The target is an Activator of Hsp90 ATPase homologue 1/2-like C-terminal domain-containing protein from Alphaproteobacteria.

Here is its sequence: MTLDPKTDLTFTRTINAPRALLWECWTTPEHIKNFFVPRPHVIEACEIDLRVGGKFNTTMNVDGHRMENVGVFLDVVDGERLVFTDTYSEGWKPAPDPFMTAIVEFADDGKGGTTYTATARHRSSEARQSHEDMGFYEGWGTVATQLEAYAQSLK

And here is our starting minibinder: EPKLKIYYNPFGGPALILERDKDENGKKKYDYLFFGGNDDPEIDEDIRKLLKEVVKGMDDEELEKLKRIFKGSKTLRELLDLLEKR

A model of the two together, with the target as the first chain:
Amino acid sequence: MTLDPKTDLTFTRTINAPRALLWECWTTPEHIKNFFVPRPHVIEACEIDLRVGGKFNTTMNVDGHRMENVGVFLDVVDGERLVFTDTYSEGWKPAPDPFMTAIVEFADDGKGGTTYTATARHRSSEARQSHEDMGFYEGWGTVATQLEAYAQSLK
Amino acid sequence: EPKLKIYYNPFGGPALILERDKDENGKKKYDYLFFGGNDDPEIDEDIRKLLKEVVKGMDDEELEKLKRIFKGSKTLRELLDLLEKR
């Protein structure tokens, strides 16, 4: 994947858990609920149809409000890469004001762990900057830390 | 006194919640304004007036943060323009 610094935010981290386990966590609705958003918030519901054009929907509760996020997968490379977006919902229905396309990549680190690379791609440099100002590195980093802890708890 | 809350969902973006004064039963009342690119927010004239009051009450630092967040979304940028002109 070629990065464009005008639109892209990315980070890489080594996670001390096997690649296949991280893939399972990312592709299983029950597992998603346990790491996908920074605590104390949680995902209450998740729907995954793991195919290109398949739905990826989450429901979050914040202060009593149900907040739904709907989107689709753009690429699924088994055990290696997920690409998903809120630019469309299922049936290729365009969204009026999409947030981003996410690219999550998993590679064996050679030591039984995983090199985890997560990229957010935005419609404009202003959207990229807004996301960074909201706390992209802290937020996605926290999710990666929670993923590591959750995956390790499954062993 | 009404307050604007902004939540960051790392995979869903900003969510805006307007916390109002208490209802008839003494419980805080909330209006959901915006959540992500698939949302079709209901921002009627009464809500717009409350938002203008909240924005007028913000200090410069708070307002600067709000503006940076709003510029990342077409819908929120348009709302910001409306709030600043009236």

All the structures and binding outcomes that follow are computed, and none is measured.

We begin with Y32V, in the binder's third strand, and predicted affinity decreases sharply. The tyrosine rests against target M67, and the valine touches both M67 and H65. Further away, binder Y8 and P10 gain packing on target W140, but binder N9 loses target M60, and P10 loses target P38 and G139. Perhaps the smaller side chain changes how the binder sits. We keep the tyrosine.

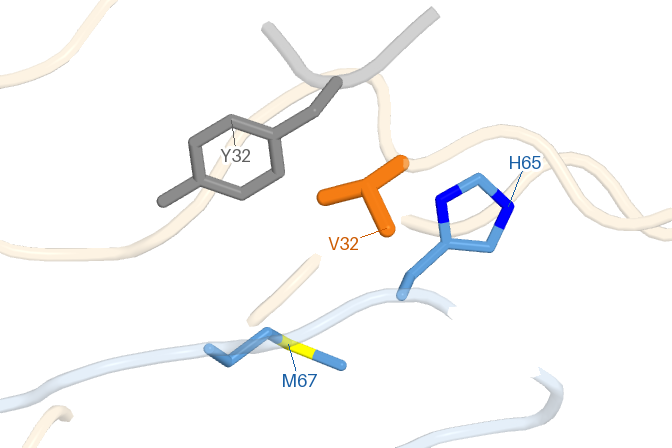
Y32V beside target H65 and M67, with the old side chain gray, the new one orange and target residues blue. The close-ups each come from a single predicted structure, whose polar contacts are dashed; only those that persist from model to model count as bonds in the text.

With E78K, in the third helix, the modelled interface improves. Neither side chain makes a lasting contact with the target. Elsewhere, binder Y8, P10 and I69 gain packing on target G139, W140 and D133, respectively. Reversing the charge may suit the target's acidic residues at a distance, but no direct contact explains the gain. This variant becomes the running best.

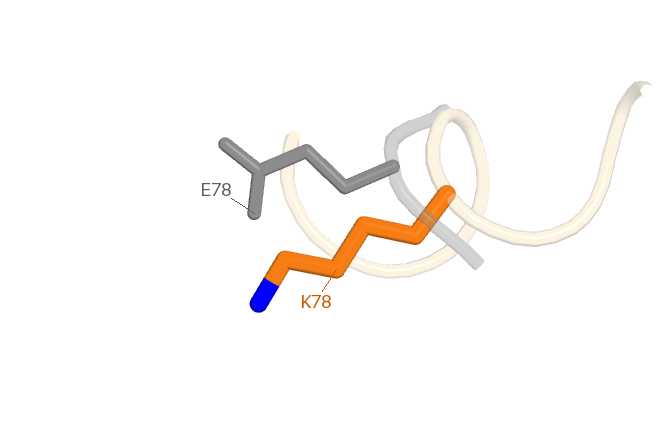
E78K, with no target residue near enough to be drawn.

Next comes Y8F+F11Q, in the loop after the first strand, and predicted affinity increases. Without its hydroxyl, binder position 8 gives up hydrogen bonds to target H131 and W140, and the ring settles among P38, G139, W140 and V143. At binder position 11, phenylalanine lies against target F36 and F84. Glutamine keeps F36, reaches F56, T58 and N69, and hydrogen-bonds to T58 and the backbone of F56.

A plausible reading is that the ring finds a nonpolar home while the amide finds polar partners. The substitutions arrive together, so we cannot divide the credit, and both join the running best.

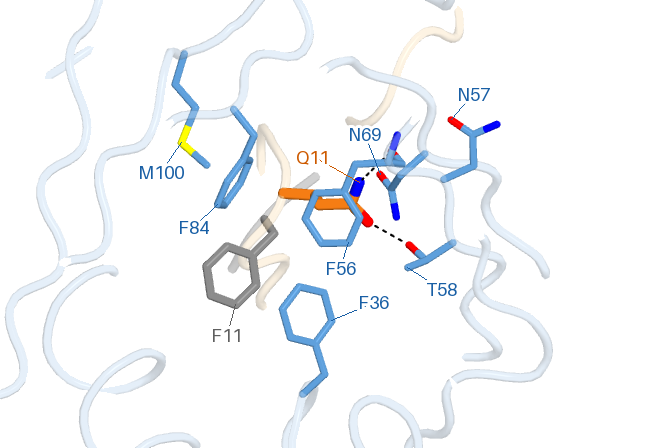
F11Q among target F36, F56, N57, T58, N69, F84 and M100.

Y30R, in the loop before the third strand, leaves predicted affinity about where it is. Arginine leans on target H65 just as tyrosine does, which suggests that this contact needs no aromatic ring. We stay with Y30.

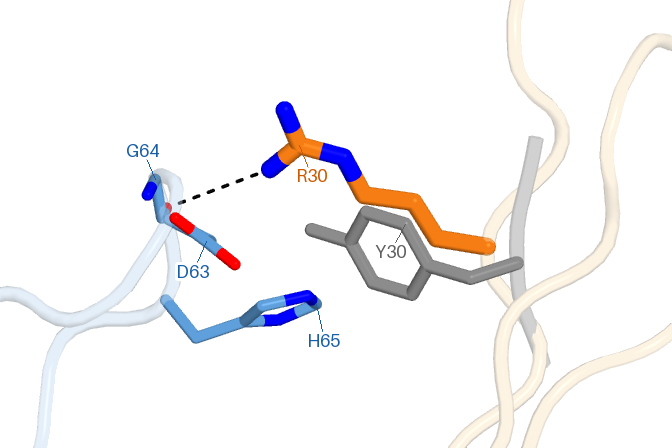
Y30R with target D63, G64 and H65.

Now take G36P, in the loop after the third strand, which is expected neither to help nor to hurt. Glycine has no stable partner, and proline only grazes target D86, D97 and F99. Binder N9 gains a hydrogen bond to target T58 while binder Y7 loses one to target D63, so the shifts may cancel. The running best stands.

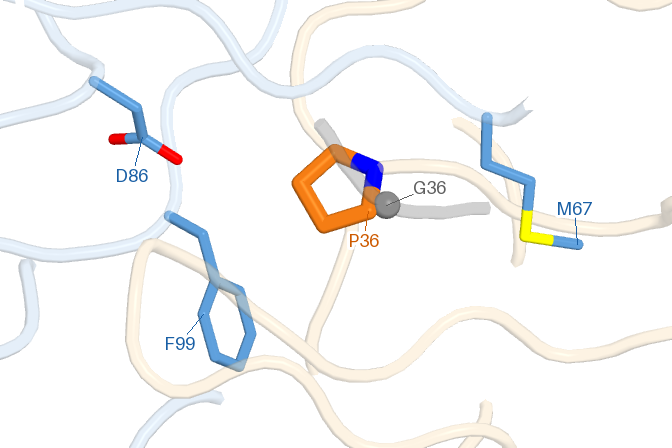
G36P with target M67, D86 and F99.

The variant N9Q+R77H changes the first loop and the third helix, and the modelled interface holds level. Glutamine is a longer amide than asparagine, yet it preserves both the packing on target M60 and the hydrogen bond to target N69. Binder R77 merely brushes target E126, so histidine probably forfeits little by losing that contact. Neither substitution is kept.

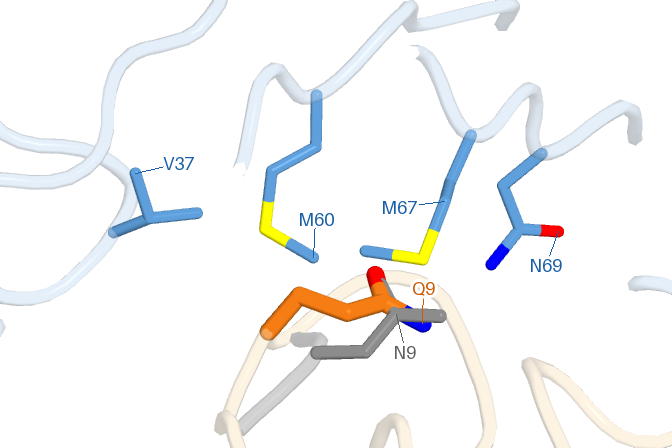
N9Q with target V37, M60, M67 and N69.

With Y30H+R68Y, in a loop and the second helix, the modelled interface deteriorates badly. Histidine loses the tyrosine's contact with target H65. Binder R68 packs against target D133 and forms a salt bridge with it, whereas the uncharged tyrosine offers only a backbone hydrogen bond to target S130. The lost charge pair is a reasonable suspect, since position 30 tolerates arginine, but that arginine still touches H65, so either loss could matter. We discard both.

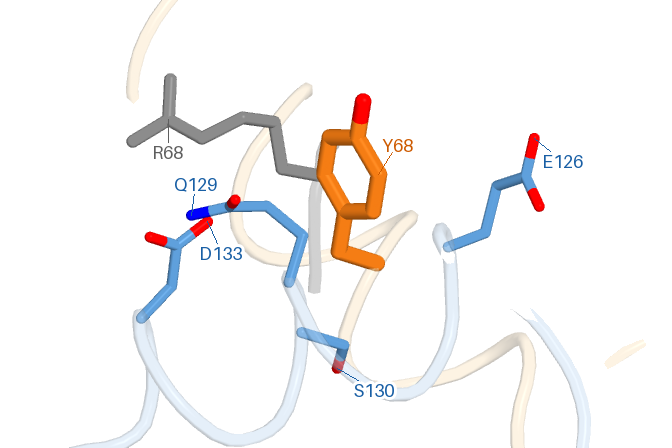
R68Y with target E126, Q129, S130 and D133.

In the second strand, E19N makes little difference to predicted affinity. Neither glutamate nor asparagine holds on to the target, so removing the negative charge has no evident payoff. The running best keeps E19.

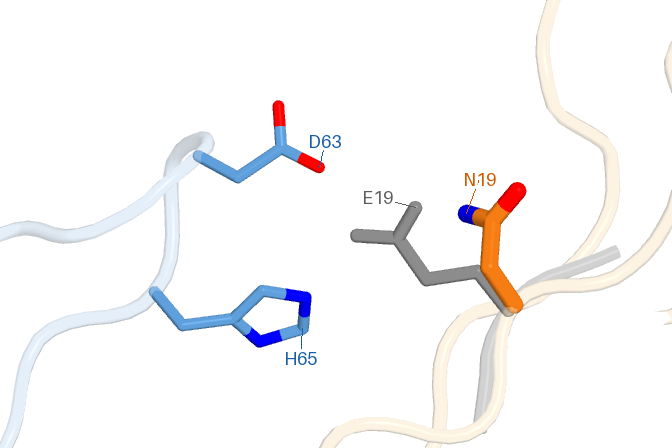
E19N with target D63 and H65.

Back in the loop before the third strand, Y30V is expected to be neutral. Even the small valine reaches target H65, as tyrosine does. Meanwhile binder N9 trades target M60 for V37 and a hydrogen bond to T58, with no apparent net benefit. Again we keep Y30.

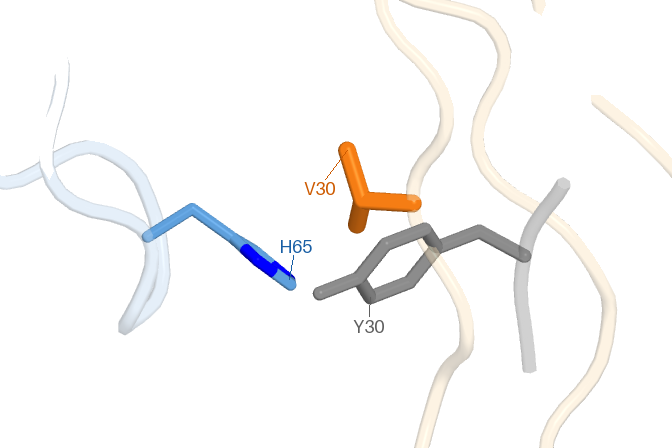
Y30V with target H65.

For F34Y, in the third strand, predicted affinity is essentially unchanged. Phenylalanine makes no persistent contact, and the added hydroxyl brings the side chain only to the fringe of target D97 and F99, apparently too little to matter. We leave it behind.

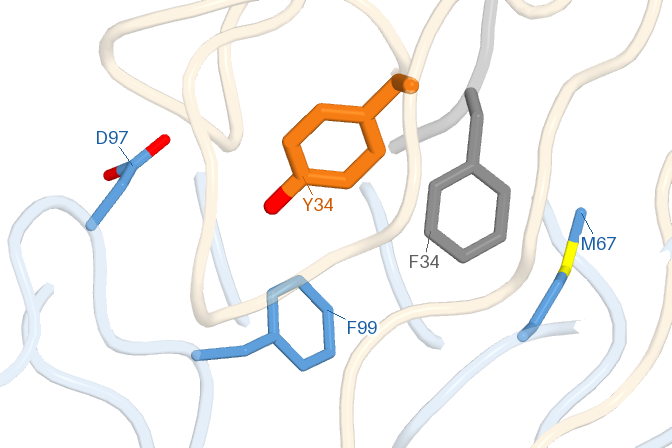
F34Y with target M67, D97 and F99.

Then E19D, in the second strand, gives a modelled interface about as good as before. This time the charge stays and the side chain shortens, and it still finds no partner on the target. Together with E19N, that suggests a tolerant position. Glutamate remains.

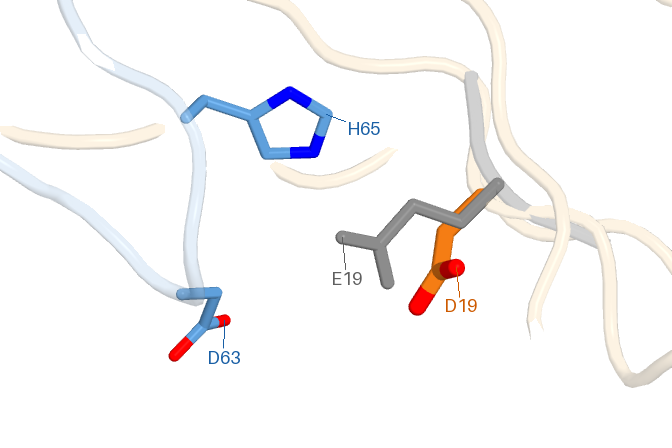
E19D with target D63 and H65.

P10A, in the first loop, is expected to hurt. Alanine touches the same target residues as proline, F36 and W140, so the list of partners alone doesn't explain it. Proline offers more nonpolar surface and restrains the backbone, which may hold this loop in shape. Contacts also shift nearby, with binder Y7 losing its packing on target D63 and binder P14 leaving target H131. We retain the proline.

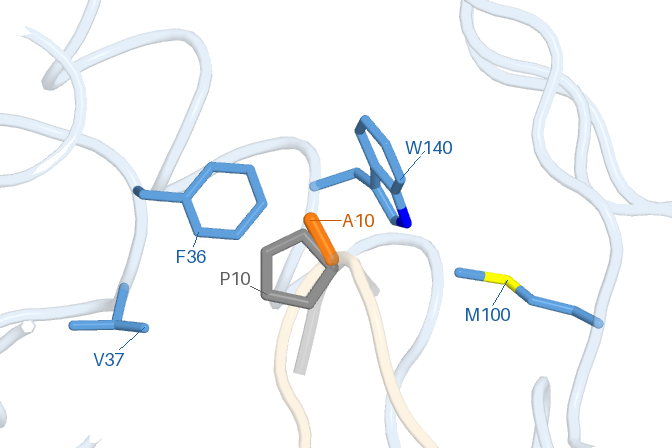
P10A with target F36, V37, M100 and W140.

Returning to the third strand with F34M, we see no real change in predicted affinity. The flexible methionine engages the target no more than the ring does. As with F34Y, this position seems peripheral, and F34 stays.

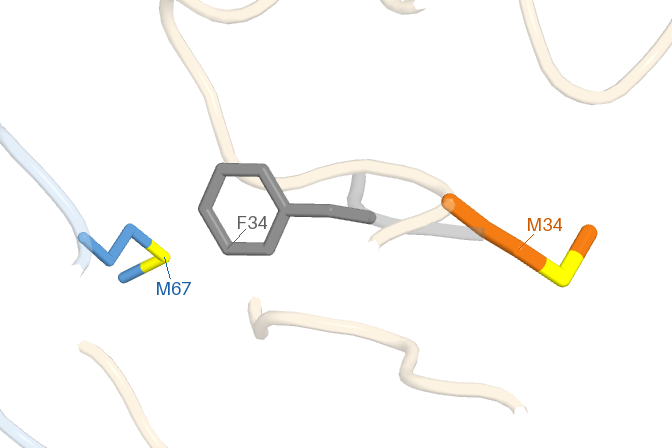
F34M with target M67.

With N38I, in the loop after that strand, the modelled interface fares about the same. Asparagine lies against target V70 and hydrogen-bonds to its backbone, and isoleucine does neither. New packing between binder F34 and target M134 may compensate, or the hydrogen bond may be worth little over one to water. The running best is unchanged.

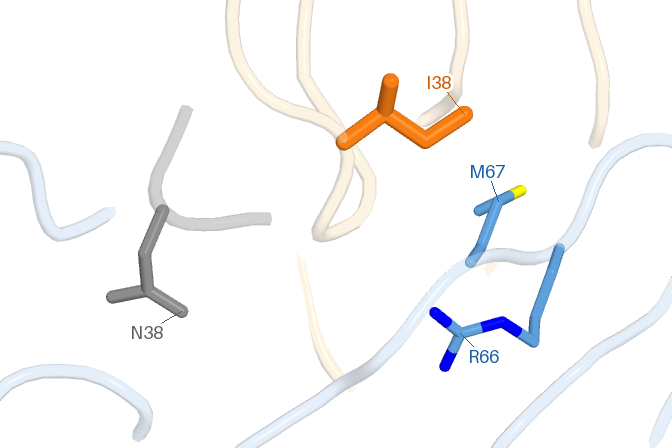
N38I, with the old binder laid onto the new pose, beside target R66 and M67.

Now G13K, in the first loop: predicted affinity increases. Glycine only skims target D86 and F99, while lysine forms a salt bridge with target D97 and lies against F99. Its charged tip and hydrocarbon stem seem well matched to an acid beside an aromatic ring. Elsewhere, binder D31 and L33 take over from Y30 at target H65, which may also contribute. We carry this substitution forward.

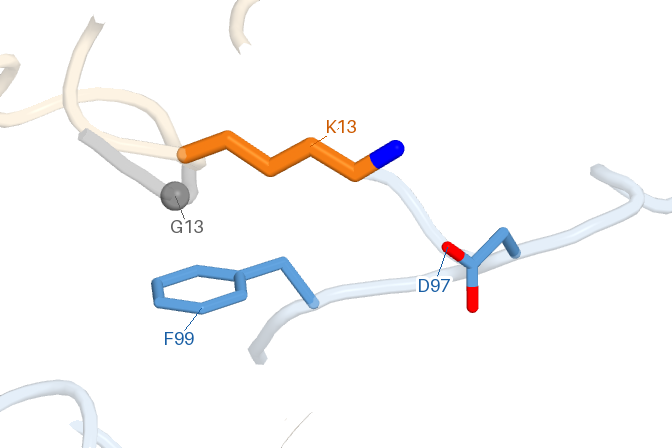
G13K with target D97 and F99.

The best design overall is therefore Y8F+F11Q+G13K+E78K. Its predicted affinity is far above that of the start, and its interface is modelled with confidence.

Here is its sequence: EPKLKIYFNPQGKPALILERDKDENGKKKYDYLFFGGNDDPEIDEDIRKLLKEVVKGMDDEELEKLKRIFKGSKTLRKLLDLLEKR

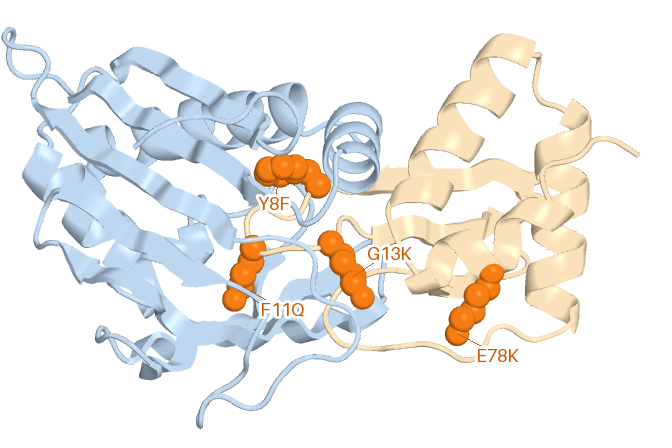
The whole final complex, with the target pale blue, the binder pale orange and the side chains that differ from the start as orange spheres.

So what does this target want from a binder? The predictions favor a first loop that mixes nonpolar and polar side chains. Phenylalanine at 8 sits against target P38, W140 and V143, and glutamine at 11 bonds to target T58 and the F56 backbone, though these two are supported only as a pair. Between them, an amide at 9 reaches target N69, and proline at 10 meets target F36 and W140. Lysine at 13 spans target D97 and F99.

Beyond that loop, the predictions favor keeping arginine at 68 opposite target D133, along with tyrosine at 32 and lysine at 78, although neither of those two has a lasting target contact in the final model. They argue against valine at 32, alanine at 10 and the combination Y30H+R68Y. The single substitutions tried at binder positions 19, 30, 34, 36 and 38 are expected to make little difference.